A largely helical surface where acidic and basic side chains lie among small nonpolar patches poses a mixed chemical problem: a binder must accommodate both charges and replace the hydrogen bonds lost when water is displaced. The target here is a bacterial HTH TetR-type domain-containing protein, and the binder is a nanobody. All structures and outcomes are computed, with binding predicted from a model's rating of the interface rather than measured.

Target sequence: MRHRRSSPAAPPTGPARRSDRRPGQTIRKVLDAGLQELRESSYAGLTMRAVATRAGVSPASAYTYFPSKSALVAAVYLRFLRDLPVHTDVNETAQRRVSATLRDMAVVVADEPELTAACGAALMADDPAVKPLREQIGEEVSRRIAAALGPGWPRAVKSTLQMTFSGALMTARFVSFAEISGQLDEAVDLILGAARAS

Starting nanobody: QVKLQESGGGLVQPGGSLRLSCASSVPISSIRKMGWYRQAPGKQRELVAGIGESGRTFYADSVKGRFTISRDDAKNTVFLQMNSLTTEDTAVYYCNAVLSSGGEFNKYWGQGTQVTVSS

Backbone model:
């Protein structure tokens, strides 16, 4: 008697099966192409048609997953965040784990200036397709901060760290990475130090 | 105002190596990202390698493991070490710098240097 664990996708048809992962491959191709178009052009010059051409997909397919270039850019940033290491080493202090987490998320912005410029415009866009991606970005940042903090901290500590990072993200285009990193490290020390003293 | 000057291009046989240099007229410590792009005849310009102000590097899949980007802040220079070259690496290679000014990112390009891989 076999126990089957069904996936949300169509049932498998055999050992060399084609799953319903074709949307995932198309999504990946469009995201990769979007990042490359950004790096080689600018947000102002970015078009969904050029992205689709580079990805080797139809414009209709690209628009199915990313209804606007603002949504595409937000999704590229979300993928960068999800690919970052998670800092949970119990042999490190919470200060060191949280500082490393915030630094890693800031490095993505600092080292991809085309994405930094595009994200500022895209995440602030009055665009219904961007809203769920903004929410997912916020959730990912929150999850990573919570994982780095560990248990035993007041809820306000996590929310304050998240607000601090959001502020740093908004200022990243005006200051150097060294300045942002130093300011984030100081903020972590202040926030965690204050919580321990209370 | 930012001037980028490439050097080190030339003719090389398949399997050979070249080292490209890009000298900057401004301190590269003030530059957000420097990189190398290439354009082969009839193709779009493509990113080859980049290095950000944090020192993080990134590479096109086609050159990963064969090419190495590096920077020397004291010399205001970025290098591209190109090993195991193939004829598909034949292109004009362009240095690029991205600077931030007043919250805007401006791109600057060198004139390009020809790399030809031919037997």
């Amino acid at each position: 008697m076999r126990h089957r664990r069904s996936s949300p996708a169509a049932p498998p048809t055999g050992p060399a099966r084609r799953s319903d992962r074709r949307p995932g491959q198309t999504i990946r191709k469009v995201l990769d192409a979007g990042l490359q178009e950004l790096r080689e052009s600018s947000y102002a010059g970015l078009t969904m048609r050029a992205v689709a051409t580079r990805a080797g997909v139809s414009p209709a397919s690209a628009y199915t997953y990313f209804p606007s270039k603002s949504a595409l850019v937000a999704a590229v940033y979300l993928r960068f965040l999800r690919d970052l290491p998670v800092h949970t080493d119990v042999n490190e202090t919470a200060q060191r784990r949280v500082s490393a987490t915030l630094r890693d998320m800031a490095v993505v912005v600092a080292d991809e200036p085309e994405l930094t410029a595009a994200c500022g415009a895209a995440l602030m866009a009055d665009d219904p397709a961007v809203k769920p991606l903004r929410e997912q970005i916020g959730e990912e940042v929150s999850r990573r901060i919570a994982a780095a903090l560990g248990p035993g901290w007041p809820r306000a500590v996590k929310s304050t760290l998240q607000m601090t990072f959001s502020g740093a993200l908004m200022t990243a285009r005006f200051v150097s990475f060294a300045e942002i990193s130093g300011q984030l490290d100081e903020a972590v020390d202040l926030i965690l130090g204050a919580a321990r003293a209370s | 105002q930012v001037k980028l000057q490439e050097s080190g291009g030339g003719l090389v046989q398949p399997g050979g190596s070249l080292r490209l240099s890009c000298a900057s007229s401004v301190p590269i410590s003030s530059i957000r990202k420097m990189g190398w792009y290439r354009q082969a005849p009839g193709k779009q310009r493509e990113l080859v390698a980049g290095i950000g102000e944090s020192g993080r590097t990134f590479y096109a899949d086609s050159v990963k493991g064969r090419f190495t980007i590096s920077r020397d802040d004291a010399k205001n220079t970025v290098f591209l070490q190109m090993n195991s070259l193939t004829t598909e690496d034949t292109a004009v290679y362009y240095c690029n710098a991205v600077l931030s000014s007043g919250g805007e990112f401006n791109k600057y390009w060198g004139q390009g240097t020809q790399v030809t891989v031919s037997s």

Numbering runs sequentially along each chain, without an antibody scheme. Every change is to the nanobody, and each trial is compared with the baseline, the best design so far.

## Trial 1

The first variant is Gly52Ala + Arg56Trp + Val98Leu + Phe105His. In CDR2, Gly52 grazes target Asp111, while Arg56 rests against it and forms a salt bridge with target Glu112. In CDR3, Val98 meets target Pro113, and Phe105 covers target Pro113, Thr116, Ala117 and Arg173.

Computed binding goes down sharply, and no reliable pose emerges. A more polar ring at 105 may suit that largely nonpolar patch poorly, though the other changes could contribute.

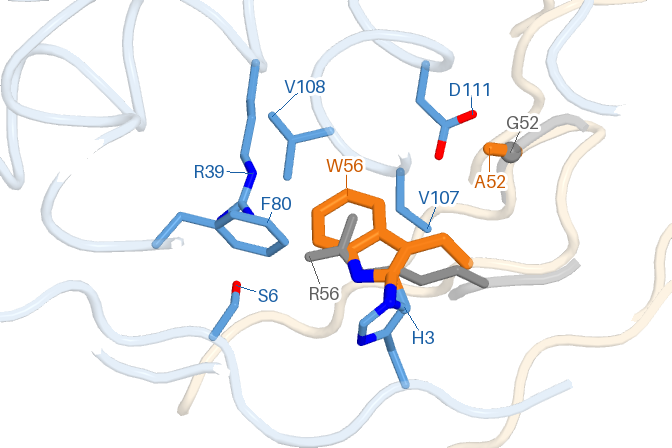
Arg56Trp and Gly52Ala near target Arg39 and Asp111, with old side chains gray, new ones orange and target residues blue. Throughout, dashed lines are the polar contacts of just the one model drawn; the discussion ignores those that don't recur across predictions.

## Trial 2

Ser54Met + Glu104Tyr + Phe105Tyr + Lys107Ser alters CDR2 and CDR3. Ser54 hydrogen-bonds to target Asp111 and touches Phe177; Glu104 has no steady partner; Phe105 covers the Pro113 patch. Lys107 pairs with target Glu114 and bonds to the backbone of Arg39 and Ser41.

The modelled interaction gets much weaker, leaving the placement uncertain. Methionine lacks serine's hydroxyl, and serine lacks lysine's reach, so lost polar contacts are a plausible cause.

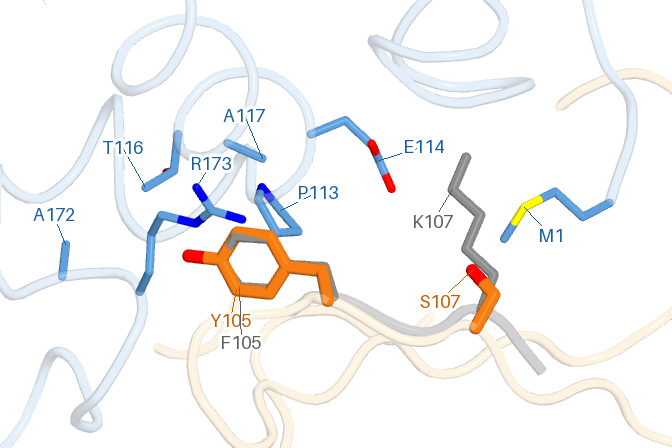
Phe105Tyr and Lys107Ser beside target Pro113, Glu114, Thr116, Ala117 and Arg173.

## Trial 3

In Glu53Ser + Val98Ile + Ser101Gly + Phe105Ile, the original Glu53 lies against target Ser176 and Phe177 and hydrogen-bonds to Asp111 and the Phe177 backbone. Val98 and Phe105 share target Pro113, and Ser101 has no lasting contact.

The predicted effect is negative. Ser53 and Gly101 only brush the target. Ile98 and Ile105 both meet target Pro113 and Glu114, but position 105 no longer reaches Thr116, Ala117 or Arg173. Reduced coverage at 53 and 105 probably outweighs any gain.

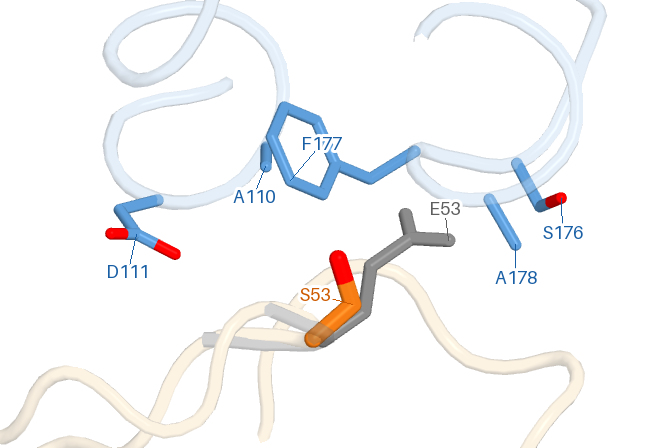
Glu53Ser beside target Asp111, Ser176 and Phe177.

## Trial 4

Next comes Gly52Asp + Ser54Ala + Ser100Glu + Gly103Ala. Gly52 and Ser54 face target Asp111. Ser100 bonds to the backbone of target Arg173, which Gly103 engages through its own backbone.

This variant is far inferior by the score and has no dependable pose. Adding a carboxylate near Asp111 while removing a hydroxyl that bonds to it is likely unfavorable.

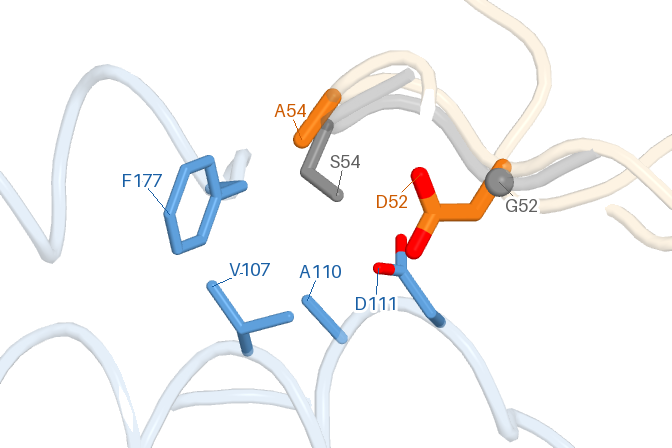
Ser54Ala and Gly52Asp, overlaid on the baseline pose, near target Asp111 and Phe177.

## Trial 5

Ser29Asp + Gly52Tyr + Glu53Ser + Phe105Thr spans all three CDRs. Ser29 makes no regular contact, Gly52 skims target Asp111, Glu53 leans on target Phe177, and Phe105 covers the Pro113 patch.

Computed binding falls steeply, and the model cannot settle on a complex. Shortening 53 and 105 may sacrifice packing, and tyrosine may crowd position 52.

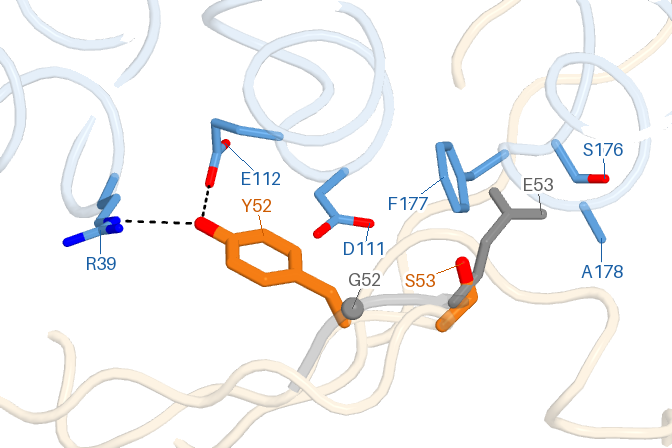
Glu53Ser and Gly52Tyr near target Asp111, Glu112 and Phe177.

## Trial 6

The combination is Lys33Arg + Gly52Arg + Glu53Ser + Phe105Thr. Lys33, in CDR1, rests on target Pro113 and pairs with Glu114. The other three residues meet target Asp111, Phe177 and the Pro113 patch, respectively.

A strongly negative effect is predicted, without a trustworthy pose. Arginine could complement the nearby acids, but any such benefit seems not to offset the smaller residues at 53 and 105.

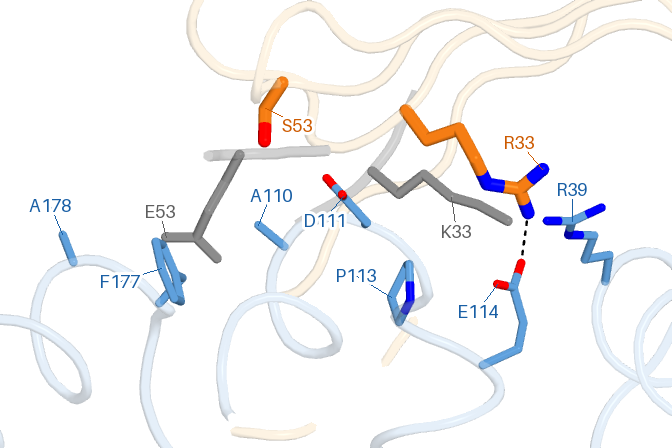
Lys33Arg and Glu53Ser near target Asp111, Pro113, Glu114 and Phe177.

## Trial 7

Arg32His + Lys33Glu + Ser54Pro + Lys107Tyr replaces four polar contacts. Arg32 bonds to the backbone of target Ala172, Arg173 and Val175. Both lysines pair with target Glu114, and Ser54 bonds to target Asp111.

The modelled interaction weakens greatly, with no clear docking arrangement. Glu114 would face an acid in place of its cationic partners, and proline cannot donate a hydrogen bond to Asp111; either could be costly.

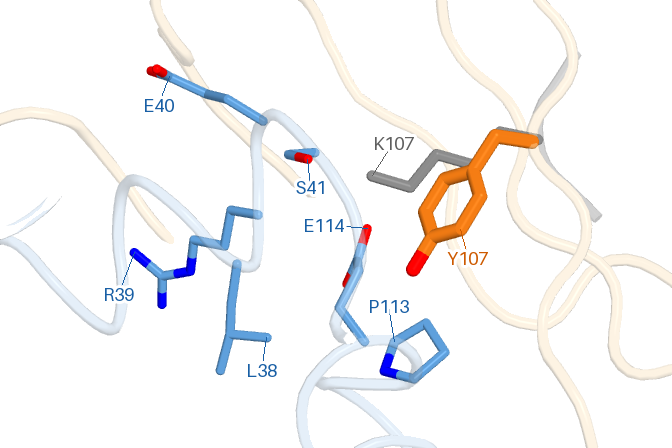
Lys107Tyr, overlaid on the baseline pose, near target Arg39, Ser41 and Glu114.

## Trial 8

With Arg32Lys + Gly52Ser + Phe105Val + Lys107Ile, the contacts at stake are Arg32's bonds around target Arg173, Gly52's light touch on Asp111, Phe105's on the Pro113 patch, and Lys107's with Arg39, Ser41 and Glu114.

By the score it is greatly inferior, and its pose is unresolved. Valine offers less surface than phenylalanine and isoleucine's side chain cannot hydrogen-bond, which may explain the drop.

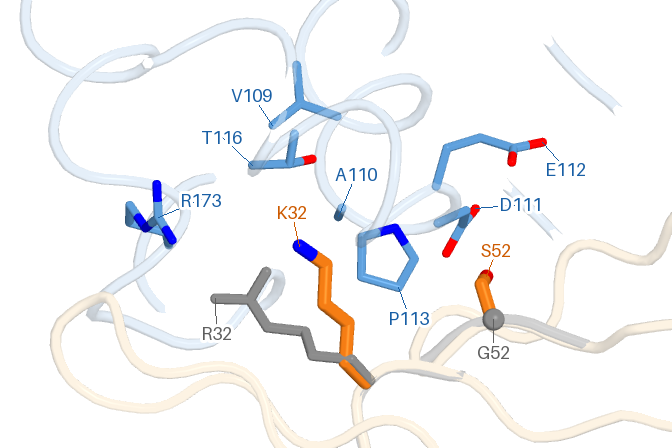
Arg32Lys and Gly52Ser, overlaid on the baseline pose, near target Asp111, Pro113 and Arg173.

## Trial 9

This trial makes Gly52Pro + Phe58Tyr + Val98Ile + Ser101Glu. Gly52 hardly reaches target Asp111, Phe58 lies against target Arg39, Val98 touches target Pro113, and Ser101 has no stable partner.

Computed binding goes up, and all four changes enter the baseline. Pro52 packs against Asp111, Tyr58 retains Arg39, and Ile98 extends to target Glu114; Glu101 stays unengaged. Framework Leu47 gains packing with target Glu40, although Arg32 loses Arg173 and Glu53 loses its bond to Asp111. Closer packing may be responsible, and proline might also stiffen CDR2. Ile98 appeared in trial 3 too, so it does not guarantee a gain.

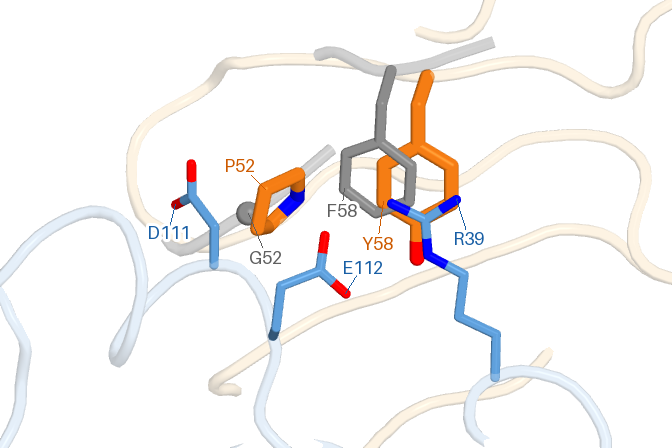
Phe58Tyr and Gly52Pro beside target Arg39, Asp111 and Glu112.

## Trial 10

Lys33Arg + Tyr58Arg + Ile98Val + Gly103Ser is applied to the new baseline. Lys33 pairs with target Glu114 close to Arg39, on which Tyr58 rests. Ile98 spans target Pro113 and Glu114, and Gly103 bonds to target Arg173.

The predicted effect is large and negative. Both arginines form salt bridges with target Glu112, Arg33 keeps Glu114, and Ser103 keeps its backbone bond, while Val98 reaches only Pro113. However, both arginines sit near the positive Arg39, and framework Tyr37 and Leu47 lose their bonds to target Arg39 and Glu40. Repulsion may be displacing this edge of the interface despite the added salt bridges.

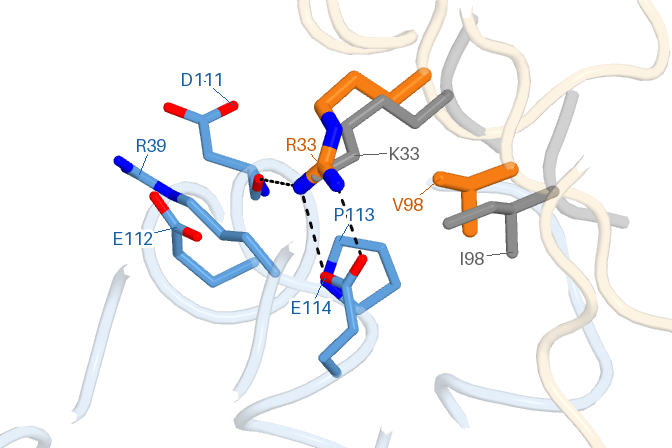
Lys33Arg and Ile98Val near target Arg39, Glu112, Pro113 and Glu114.

## Trial 11

Pro52Gly + Glu53Ser + Tyr58Phe + Ser100Gly trims four side chains. These currently contact target Asp111, Phe177, Arg39 and the Arg173 backbone, respectively.

The modelled interaction gets weaker. Phe58 packs against target Arg39 and Glu112, but Gly52, Ser53 and Gly100 make only glancing contact, and Lys107 loses its salt bridge with target Glu114. The smaller residues probably leave the interface underfilled.

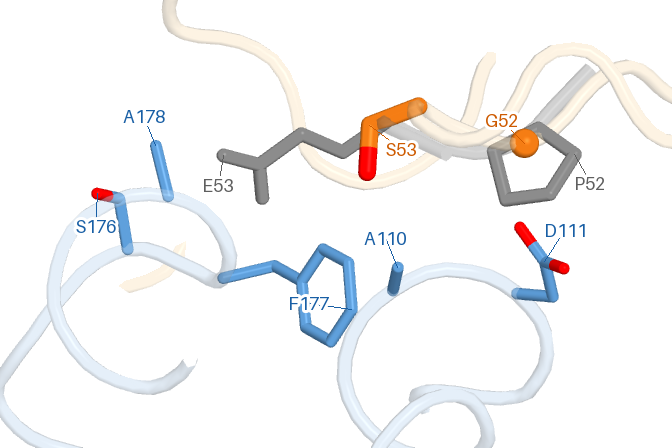
Glu53Ser and Pro52Gly near target Ala110, Asp111 and Phe177.

## Trial 12

In Glu53Ser + Tyr58Ile + Gly103Asp + Phe105Thr, the outgoing residues meet target Phe177, Arg39, Arg173 and the Pro113 patch, in that order.

Computed binding drops markedly, and no convincing pose is found. Removing two aromatic faces is a likely liability, which an acid near Arg173 does not appear to offset.

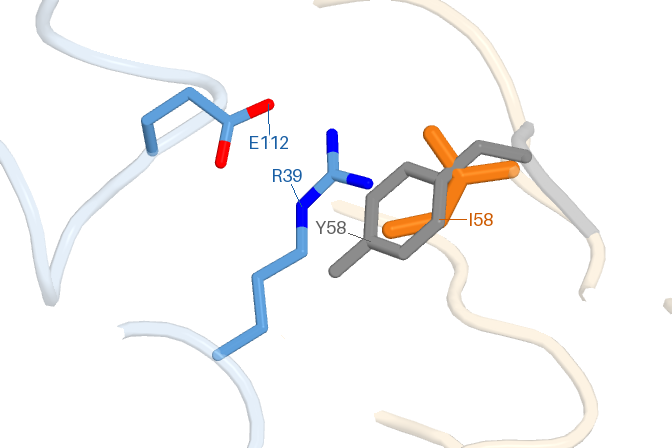
Tyr58Ile, overlaid on the baseline pose, near target Arg39 and Glu112.

## Trial 13

The changes are Ile28Phe + Arg32Asn + Arg56Lys + Ser100Ala. Ile28 has no steady contact. Arg32 now touches target Ala110 and Pro113 and bonds to the Ala172 and Val175 backbone. Arg56 pairs with target Asp111, and Ser100 bonds to the backbone of target Arg173.

The variant is superior by the score and becomes the baseline. Asn32 bonds to the Ala110 backbone, Ala100 packs against Arg173, and nanobody Gly103 and Glu104 form backbone-to-backbone hydrogen bonds with Arg173. Phe28 and Lys56 have no consistent partners. Glu53 loses its bond to target Phe177, and Lys107 its salt bridge. Smaller residues at 32 and 100 may let CDR3 settle against the target backbone, though no change is tested alone.

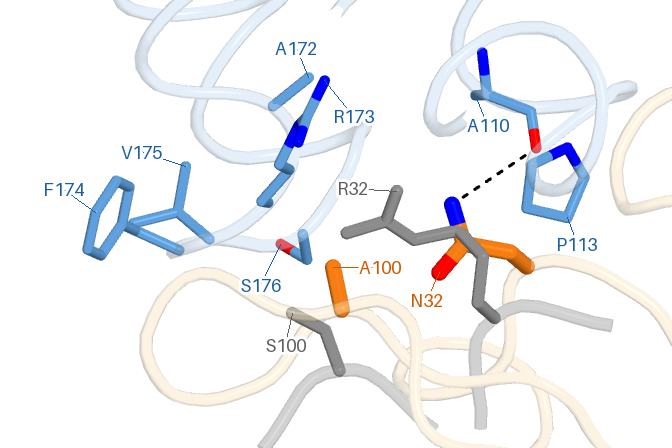
Arg32Asn and Ser100Ala near target Ala110, Ala172, Arg173 and Val175.

## Trial 14

Lys33Trp + Glu53Ile + Tyr58Asp + Lys107Tyr follows. Lys33 pairs with target Glu114, Glu53 rests on target Phe177, Tyr58 meets target Arg39, and Lys107 bonds to the target Ser41 backbone.

The predicted effect is severely negative, with the binder's position in doubt. Losing the salt bridge to Glu114 and the ring against Arg39 could account for it.

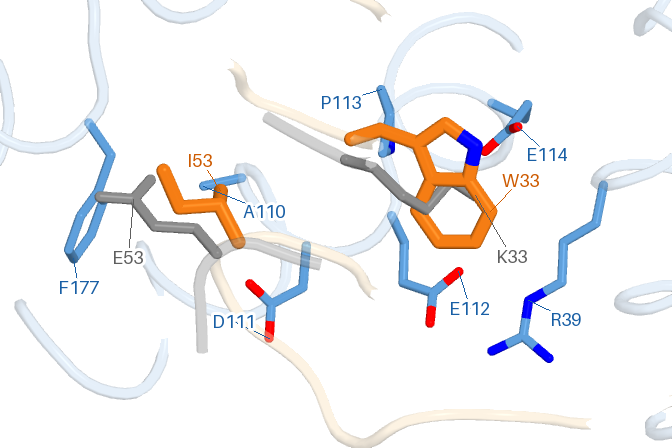
Lys33Trp and Glu53Ile, overlaid on the baseline pose, near target Pro113, Glu114 and Phe177.

## Trial 15

Ser54Tyr + Tyr58Arg + Glu104Asp + Lys107Arg replaces residues that contact target Asp111, Arg39, the Arg173 backbone and the Ser41 backbone, respectively.

The modelled interaction becomes far weaker and yields no credible pose. Tyrosine may be too long to reproduce serine's bond to Asp111, and Arg58 would again put positive charge beside Arg39.

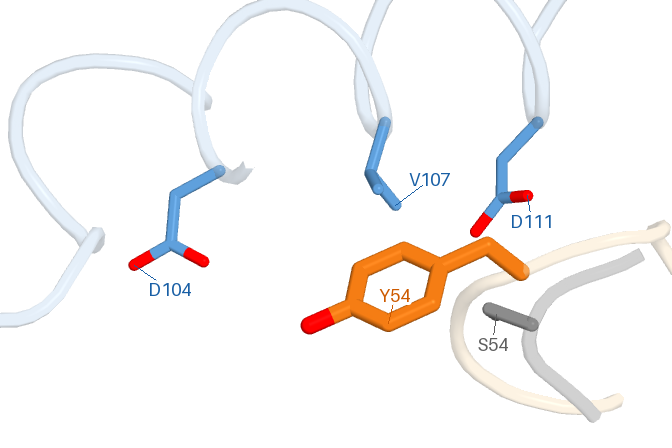
Ser54Tyr, overlaid on the baseline pose, near target Asp104, Val107 and Asp111.

## The resulting design

The best design is that of trial 13, carrying Ile28Phe + Arg32Asn + Gly52Pro + Arg56Lys + Phe58Tyr + Val98Ile + Ser100Ala + Ser101Glu. Its predicted binding is far better than the starting nanobody's, and its interface is modelled with confidence.

Final sequence: QVKLQESGGGLVQPGGSLRLSCASSVPFSSINKMGWYRQAPGKQRELVAGIPESGKTYYADSVKGRFTISRDDAKNTVFLQMNSLTTEDTAVYYCNAILAEGGEFNKYWGQGTQVTVSS

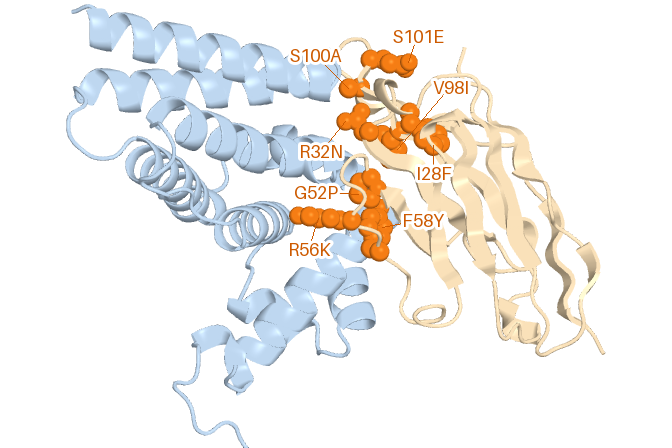
The final complex, with the target pale blue, the nanobody pale orange and side chains that differ from the start as orange spheres.

Because changes always come in groups, preferences at single positions remain inferences. The predictions favor nonpolar coverage around target Pro113 by Phe105 and Ile98, with Lys33 supplying a salt bridge to target Glu114. At target Asp111 they favor compact Pro52 and the small hydrogen-bond donor Ser54, while Glu53 is long enough to lie against target Phe177.

Target Arg173 appears best served by a small residue such as Ala100 and backbone bonds from Gly103 and Glu104, with Asn32 bonding to the target Ala110 backbone. The target's Arg39 to Ser41 segment is held by an aromatic ring at 58, framework Tyr37 and Leu47, and Lys107.

The predictions disfavor replacing Phe105, Ser54 or either lysine at 33 and 107, shortening Glu53, and adding positive charge beside target Arg39. Overall, they favor close packing and backbone hydrogen bonds over additional salt bridges.